Side-chain changes at an antibody interface with nucleoside 2-deoxyribosyltransferase

A tryptophan lies on a helical face of nucleoside 2-deoxyribosyltransferase, in a site that also holds a phenylalanine and several acidic side chains. The binder considered here is an antibody Fv directed at that face. Nothing has been assayed, and every structure and effect on binding is a model's prediction.

Target sequence: MKPTVYLAGPITGTSYDECADWRDQVKMWLAPSIVAYSPLRSKQYLRNETNVKDAYDEFVLSTQRGIYTRDLYDCRTKDLIFVNFLGAQKVSIGTVMEIAWAAAFNKLIVLVMEKEGNIHEHSMLREACPLRAETLEDGLFITKALLLP

Starting Fv: VH: DVQLQESGPSLVKPSQTLSLTCSVTGDSISTGFWSWIRKFPGNRLEYMGYVAALDSAEYNPSLKSRISITRDTSKNQYYLDLNSVTTEDTATYYCANLFRPYWGQGTLVTVSA VL: DIVLTQSPATLSVTPGNSVSLSCRASQSIRRFLHWYQQKSHESPRLLIKYAKKLVSGIPSRFRGRGRGTRFRLSINSVETEDFGMYFCQQNIIPLPTFGGGTKLEIK

Co-folded model of the target and the binder:
């Protein structure tokens, strides 16, 4: 079975392209040896959003309950949680919850975040995420080193 | 400030091996994708390949049989070896990291008898 | 392999006029298309990343558009400092490729 990774990071308040582009790139760079799961999978109906909302009640995977349910499932079932906070302008409570879930489930967590000045900097996150990188490509290196022989 | 600096011969004879060094200051090569790119006299750019963590490398298929890109993290340097050169390998050679991004100044290498 | 085809090969323009350069990919590269400028005796300079995102410090007269297989770089009101080579580059897969380039020259 190939190792699995969940791609966590802010979505609400960003454009679809902002939150999807890095996830698509990470997925392509990890393939085929590592399978990455995006919280945006099967949500192509968001592709033109310039400001993604908290919920979209017309789509079952994008209701508040739908988002919560699948995000929790992904954090419970994937081998590693890859978290990207680069460039974040607002605290993403949803992403912080996913980190907390991953920690409680004893998952590997790779945190990609600026060395200093990120709005998410907090002692609790430092304790939960000891495997830290300052660039997306360094996060990819750590992920491969953890999951591949 | 990060600097990438190419060094090596400016003239190589056909059939010989072209060997270049990239010296990196201001950042570590222990992670990331460290590349060689060349520009031919007609202004065409060719991505030659990279070396990355665990000495993993990937090469342009057109060069695969004669190219080697290696690194020495203790010296913070990485290297290009291009075997069996011909006059068609005459180009300006750049070291680069396209993801940070960084580019060297480039060094002209002429392949001539 | 992903082939990038740029056109035209050469574009002659009078300063003050506007131009548009084309890049076509052999298969979809989504938005993973970047534009570089290279002047004589200089290293390439990144202008636009991810098809549309202007790099900090690049003049707003540069604009990128497109996705999938068709991309364009526009320069509104060309200035004398803009003459040189322009390359598109993809990195949707780990081994990047470049387009053949467009030379922008004074008419």
């Amino acid at each position: 079975m190939k190792p699995t990774v969940y791609l966590a990071g802010p979505i609400t308040g960003t454009s679809y392209d902002e939150c999807a582009d890095w996830r698509d790139q990470v997925k392509m760079w990890l393939a085929p040896s590592i399978v990455a799961y995006s919280p945006l999978r099967s949500k192509q109906y968001l592709r033109n959003e310039t400001n993604v909302k908290d919920a979209y009640d017309e789509f079952v995977l994008s209701t508040q309950r739908g988002i919560y349910t699948r995000d929790l499932y992904d954090c419970r079932t994937k081998d590693l949680i890859f978290v990207n906070f680069l460039g974040a302008q607002k605290v993403s409570i949803g992403t912080v919850m996913e980190i907390a879930w991953a920690a409680a489930f004893n998952k590997l967590i790779v945190l990609v975040m600026e060395k200093e000045g990120n709005i998410h900097e907090h002692s609790m996150l430092r304790e939960a995420c000891p495997l830290r990188a300052e660039t997306l490509e360094d996060g990819l290196f750590i992920t491969k080193a953890l999951l591949l022989p | 400030d990060v600097q990438l600096q190419e060094s090596g011969p400016s003239l190589v004879k056909p059939s010989q091996t072209l060997s270049l060094t990239c010296s990196v200051t201001g950042d570590s090569i222990s992670t990331g994708f460290w590349s060689w790119i060349r520009k031919f006299p007609g202004n065409r750019l060719e991505y030659m390949g990279y070396v990355a963590a665990l000495d993993s490398a990937e090469y342009n298929p057109s060069l695969k049989s004669r190219i080697s890109i290696t690194r020495d993290t203790s010296k913070n340097q990485y290297y290009l070896d291009l075997n069996s050169v011909t006059t068609e390998d005459t180009a300006t050679y750049y070291c680069a990291n396209l993801f940070r991004p960084y580019w060297g100044q480039g060094t002209l290498v002429t392949v001539s008898a | 392999d992903i082939v990038l085809t740029q056109s035209p090969a050469t574009l002659s323009v009078t300063p003050g006029n506007s131009v548009s350069l084309s890049c076509r990919a052999s298969q979809s590269i989504r938005r993973f298309l970047h534009w570089y400028q290279q002047k004589s005796h200089e290293s390439p300079r990144l202008l636009i990343k991810y098809a549309k995102k202007l790099v900090s410090g690049i003049p707003s007269r540069f604009r990128g558009r497109g996705r999938g297989t068709r991309f364009r770089l526009s320069i509104n009101s060309v200035e004398t400092e803009d003459f040189g080579m322009y390359f598109c580059q993809q990195n949707i897969i780990p081994l990047p490729t470049f387009g053949g380039g467009t030379k922008l020259e004074i008419k």

Numbering is sequential along each chain and follows no antibody scheme. Binder residues carry the prefix VH or VL, and unprefixed residues belong to the target. Initially, VH meets W29, E137, D138 and F141, while VL meets D17, D21, D24 and Q25. Each mutant is made from, and compared with, the best design so far, called the working design.

The first mutant is VH A53→L + VL N91→S. The alanine, in CDR-H2, rests on F141, and the asparagine, in CDR-L3, only grazes Q25 and W29. The pair is predicted to be beneficial and becomes the working design. The leucine reaches D138, F141 and I142, and VL S91 forms a backbone hydrogen bond with Q25. Nearby, VH S56 meets F141 and VL I92 bonds to W29, although VH T31 and VH R100 lose their polar links to D138. Fuller nonpolar coverage may explain the gain, but either change could contribute.

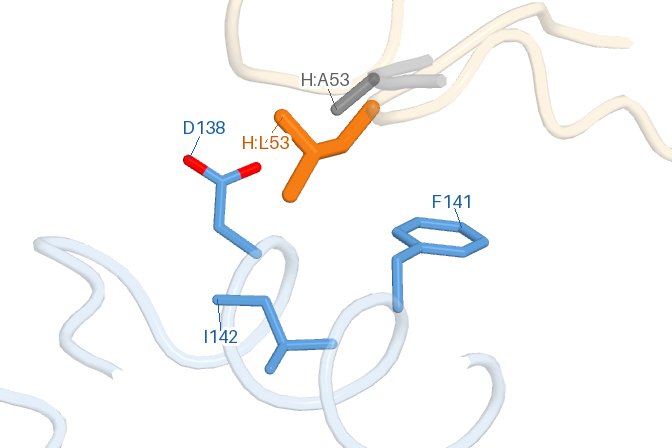
VH A53→L beside D138, F141 and I142, with the old side chain gray, the new one orange and target residues blue. Only one of the repeated predictions is pictured each time, with dashes for its possible hydrogen bonds; some don't hold up in repeat predictions, and the text doesn't count them.

VL F32→S replaces a CDR-L1 ring that lies against D21 and Q25. The change is predicted to be strongly deleterious, and the complex can no longer be modelled with confidence. Since it is made alone, it shows that this position matters, probably because serine cannot cover the helix surface as the ring does.

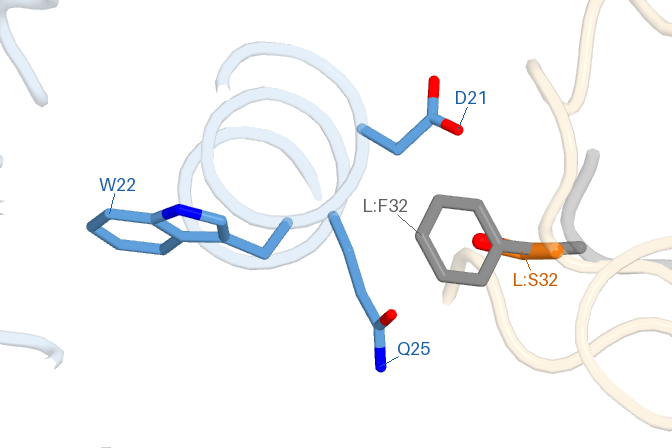
VL F32→S with D21, W22 and Q25.

In VL R31→Y + VL S91→V, the arginine being replaced forms a salt bridge with D21, and the serine holds the backbone bond to Q25. A strongly deleterious effect is predicted, with no reliable binding mode. Losing a positive charge beside an aspartate is a plausible cause, though the valine may share responsibility.

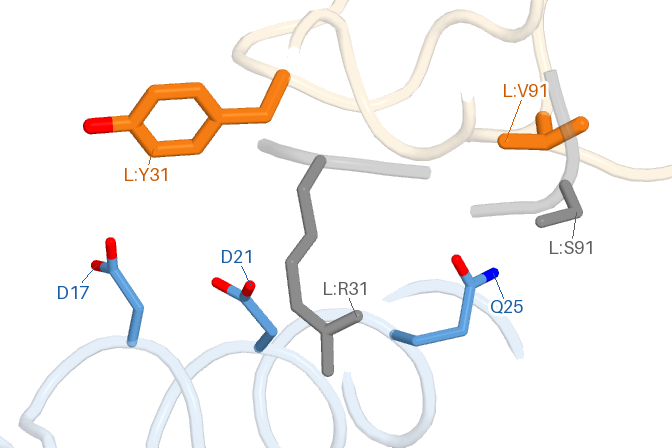
VL R31→Y + VL S91→V near D17, D21 and Q25.

VL S91→G + VL I92→R alters adjacent CDR-L3 residues, the serine bonded to Q25 and an isoleucine that lies on M28 and makes a backbone hydrogen bond with W29. This mutant is predicted to be strongly deleterious, and its placement is uncertain. Glycine may loosen the loop, and arginine may be poorly suited to a nonpolar neighbor such as M28.

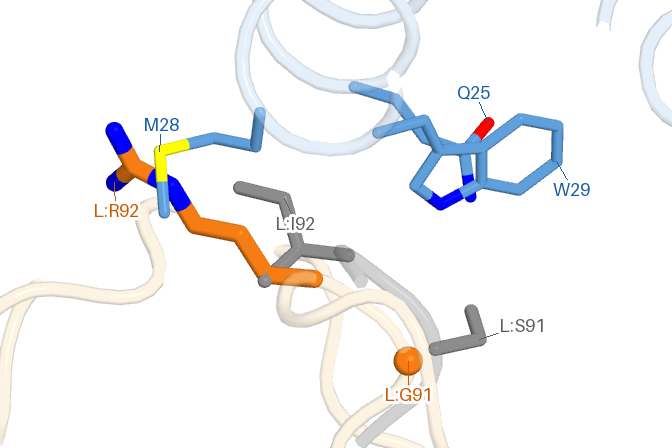
VL S91→G + VL I92→R on the earlier design's pose, with Q25, M28 and W29.

VL R30→V + VL S91→T exchanges the same serine along with a CDR-L1 arginine that forms salt bridges with D17, D21 and D24. The predicted effect is deleterious. The valine finds no stable partner, the threonine makes its backbone bond to W29 instead of Q25, and VL I93 leaves M28. A short, uncharged side chain presumably cannot serve the aspartate cluster.

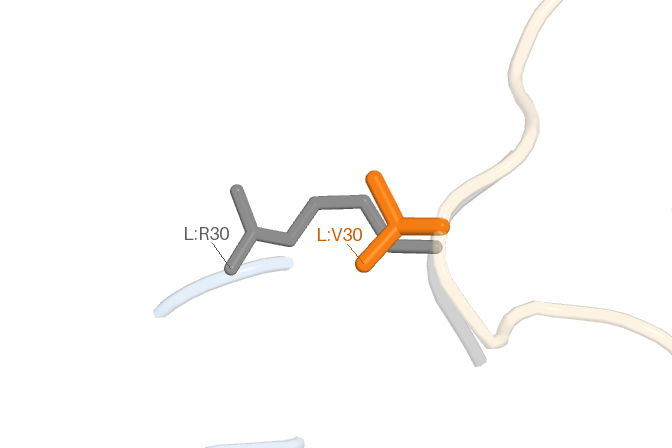
VL R30→V, with the old binder laid onto the new pose.

VH F33→Y + VL R31→W involves a CDR-H1 ring set against E137 and F141 and the arginine paired with D21. Together they are predicted to be strongly deleterious, leaving no dependable model of the complex. Again a charge facing the aspartates is lost, but the tyrosine's part cannot be separated.

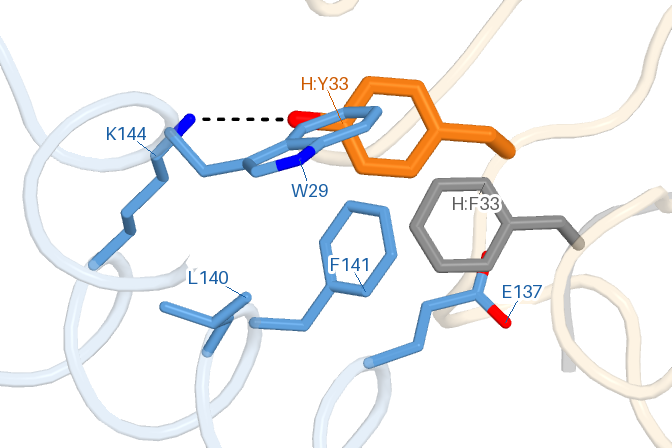
VH F33→Y among W29, E137, L140, F141 and K144.

The tyrosine recurs in VH F33→Y + VH L53→V, where the outgoing phenylalanine touches E137 and F141 and the leucine spans D138, F141 and I142. This combination is predicted to be deleterious. The tyrosine contacts E137, with a backbone hydrogen bond, but gives up F141, and the valine keeps only F141. VH S56 also leaves that ring. Reduced nonpolar coverage seems to outweigh a new salt bridge between VH R100 and E137.

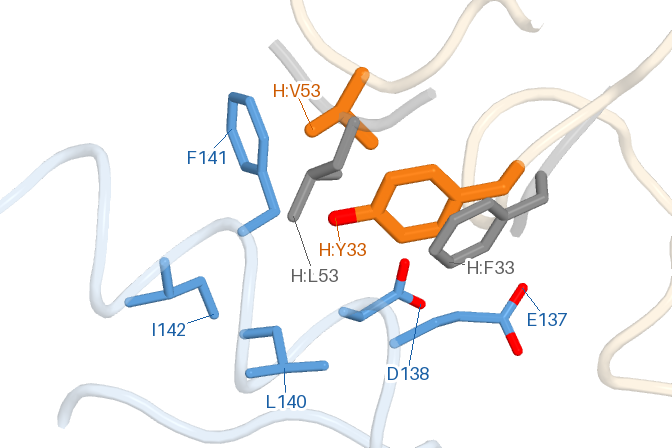
VH F33→Y + VH L53→V with E137, D138, L140, F141 and I142.

VH L54→R + VL S91→N changes a CDR-H2 leucine that just brushes F141 and A145, and returns the serine bonded to Q25 to its original identity. The prediction is strongly deleterious, with no trustworthy pose. Because the starting design accommodates the asparagine, suspicion falls on placing a charge beside a nonpolar patch, although this is not tested alone.

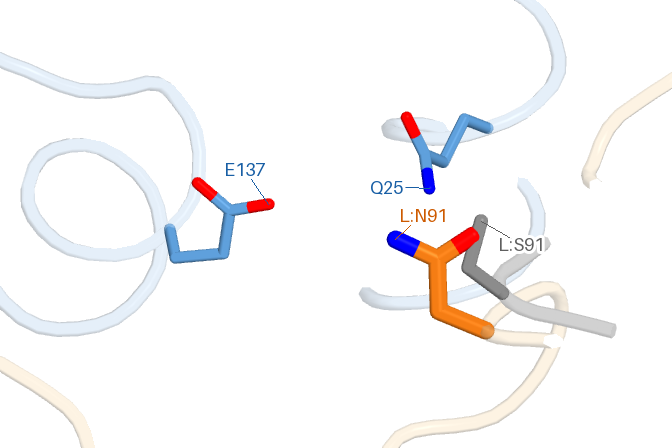
VL S91→N with Q25 and E137.

VL S91→Q + VL P94→F replaces the serine at Q25 and a CDR-L3 proline resting on W29. It is predicted to be strongly deleterious, and the Fv cannot be placed reliably. A rigid ring might crowd W29, or the glutamine might disturb the loop, but no contacts are available to decide.

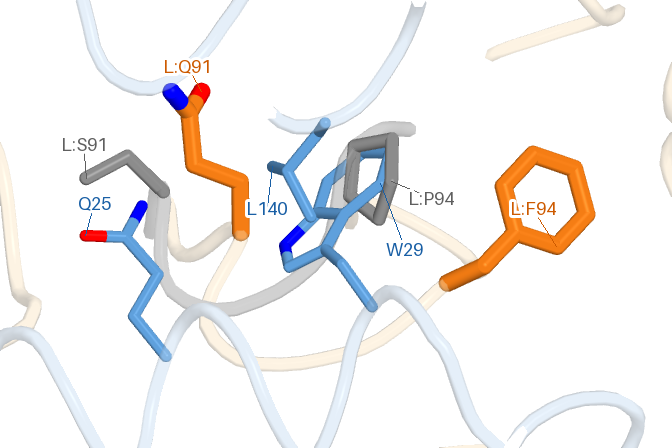
VL S91→Q + VL P94→F near Q25, W29 and L140.

In VH G32→I + VL R30→L, the CDR-H1 glycine has a backbone hydrogen bond to D138, and the arginine bridges D17, D21 and D24. These changes are predicted to be deleterious. The binder shifts, the isoleucine meets F141 in place of the D138 bond, and the leucine makes no lasting contact. VH L53 trades I142 for K144, and VL I92 loses its bond to W29. As with valine, removing the charge at VL position 30 probably costs the binder its hold on the aspartates.

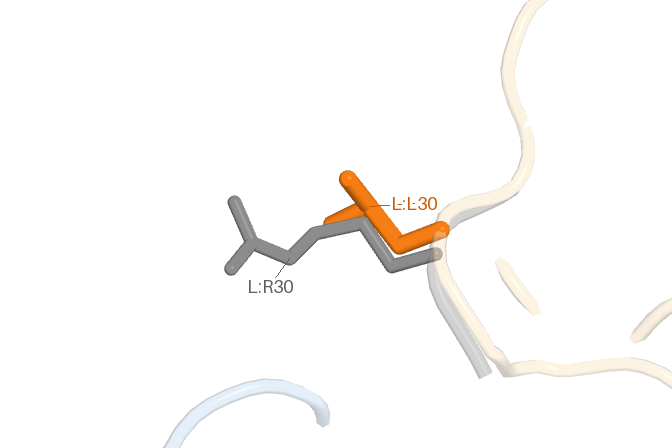
VL R30→L, with the old binder overlaid on the new pose.

VH F99→N + VL F32→K removes a CDR-H3 ring lying on W29 and E137 and the ring lying on D21 and Q25. The outcome is predicted to be strongly deleterious, without a credible binding mode. Lysine might seem to suit D21, yet this result and the serine mutant are both consistent with a need for a broad ring there. The cost of the VH change alone is unknown.

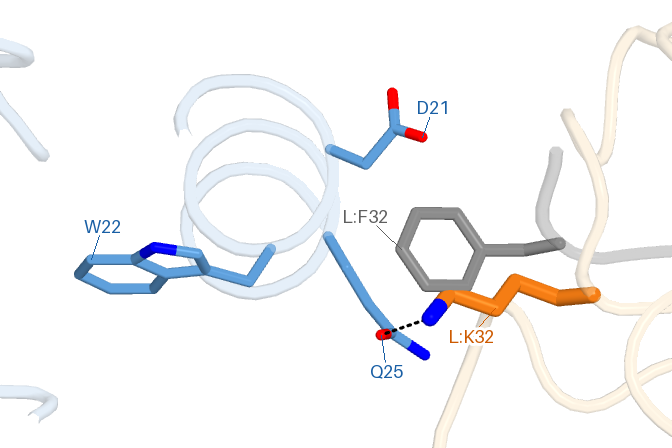
VL F32→K with D21, W22 and Q25.

VH L54→F returns to the leucine at the margin of F141 and A145. This single change is predicted to be beneficial and joins the working design. The phenylalanine lies against F141, I142 and A145, suggesting that its larger surface fills a nonpolar patch that leucine hardly reaches.

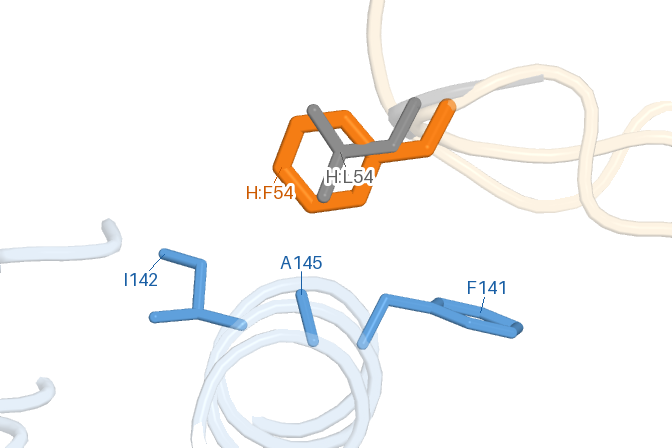
VH L54→F beside F141, I142 and A145.

VL R31→H + VL S91→R replaces an arginine now bridging D17 and D21 and the serine bonded to Q25. The pair is predicted to be deleterious. Histidine offers only a hydrogen bond to D21, whereas the new arginine preserves the backbone bond to Q25. The lost salt bridges are the likelier cause, since histidine is shorter and mostly uncharged at neutral pH.

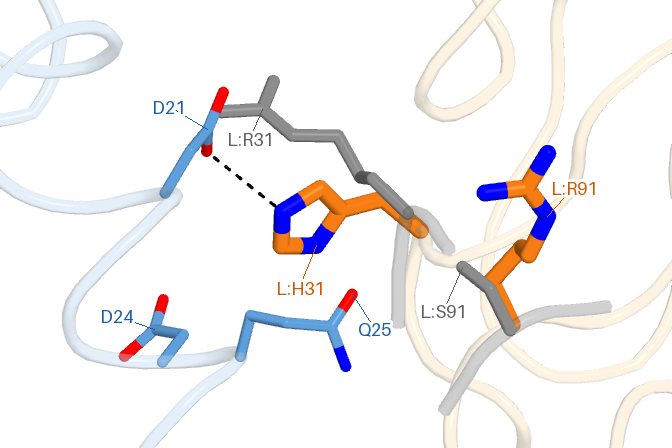
VL R31→H + VL S91→R with D21, D24 and Q25, the old binder laid onto the new pose.

VH F33→V + VL I93→T shrinks the ring against E137 and F141 and a CDR-L3 isoleucine on M28. The mutant is predicted to be strongly beneficial, and both changes are carried forward. Valine keeps the same partners, threonine only skims M28 and W29, and VH T31 loses contact with D138. These contacts do not explain so large a gain, and neither change can be credited alone.

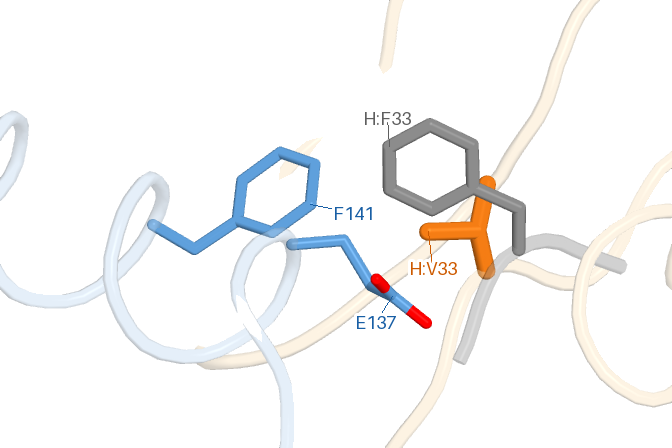
VH F33→V with E137 and F141.

VH G32→N + VH F54→D alters the glycine bonded to D138 and the ring covering F141, I142 and A145. The model predicts a strongly deleterious effect and gives no secure placement. Aspartate, like arginine earlier, brings charge to a nonpolar patch, and the loop may also depend on glycine's small size.

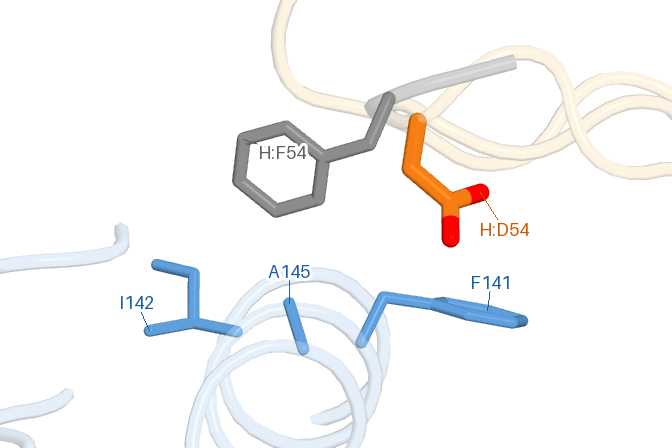
VH F54→D near F141, I142 and A145.

VH S56→F + VL P94→L replaces a CDR-H2 serine touching F141 and the proline on W29. It is predicted to be beneficial and is retained. The phenylalanine covers F141, K144 and A145, while the leucine keeps W29 and adds L140 and F141. Both extend nonpolar contact, so either may contribute, and leucine may adapt to this space better than the ring tried earlier.

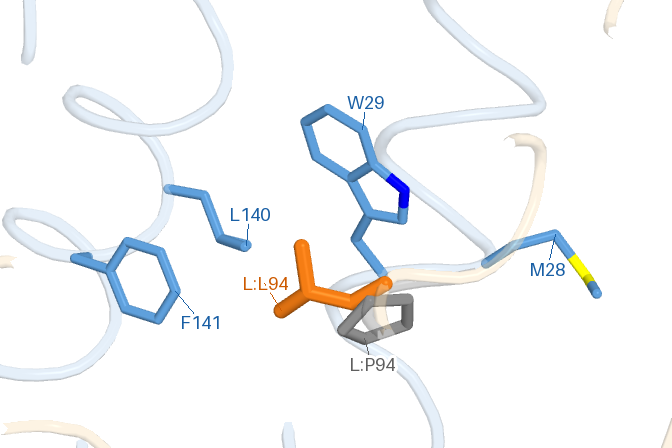
VL P94→L with M28, W29, L140 and F141.

This working design is the best overall, with a confidently modelled interface and a large predicted improvement over the start. It carries VH F33→V + VH A53→L + VH L54→F + VH S56→F + VL N91→S + VL I93→T + VL P94→L.

Final Fv: VH: DVQLQESGPSLVKPSQTLSLTCSVTGDSISTGVWSWIRKFPGNRLEYMGYVALFDFAEYNPSLKSRISITRDTSKNQYYLDLNSVTTEDTATYYCANLFRPYWGQGTLVTVSA VL: DIVLTQSPATLSVTPGNSVSLSCRASQSIRRFLHWYQQKSHESPRLLIKYAKKLVSGIPSRFRGRGRGTRFRLSINSVETEDFGMYFCQQSITLLPTFGGGTKLEIK

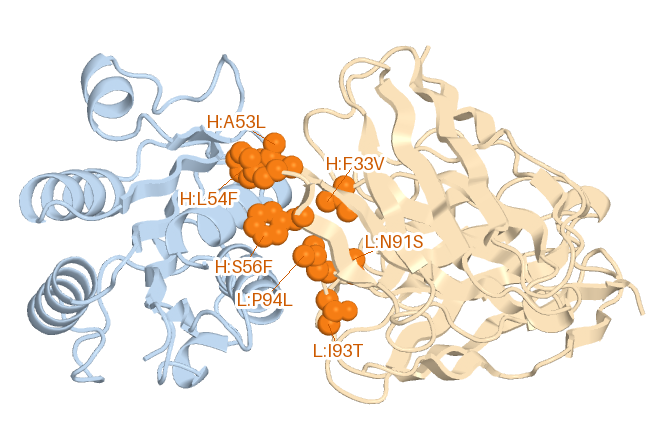
The final complex, with the target pale blue, the binder pale orange and side chains that differ from the start as orange spheres.

The predictions favor a binder that surrounds F141 and its neighbors with nonpolar side chains: leucine at VH 53, phenylalanine at VH 54 and VH 56, and a compact valine at VH 33, accompanied by threonine at VL 93. W29 is met by VH F99 and VL L94. At the acidic end, they favor arginines at VL 30 and VL 31, joined in the final model by framework VL R67, and a ring at VL 32 over D21 and Q25. VH G32, VL S91 and VL I92 supply backbone hydrogen bonds and are best kept, although their replacements are only tested in pairs. The predictions argue against charge at VH 54, tyrosine at VH 33, loss of the VL 32 ring, and uncharged substitutes for the arginines facing the aspartates.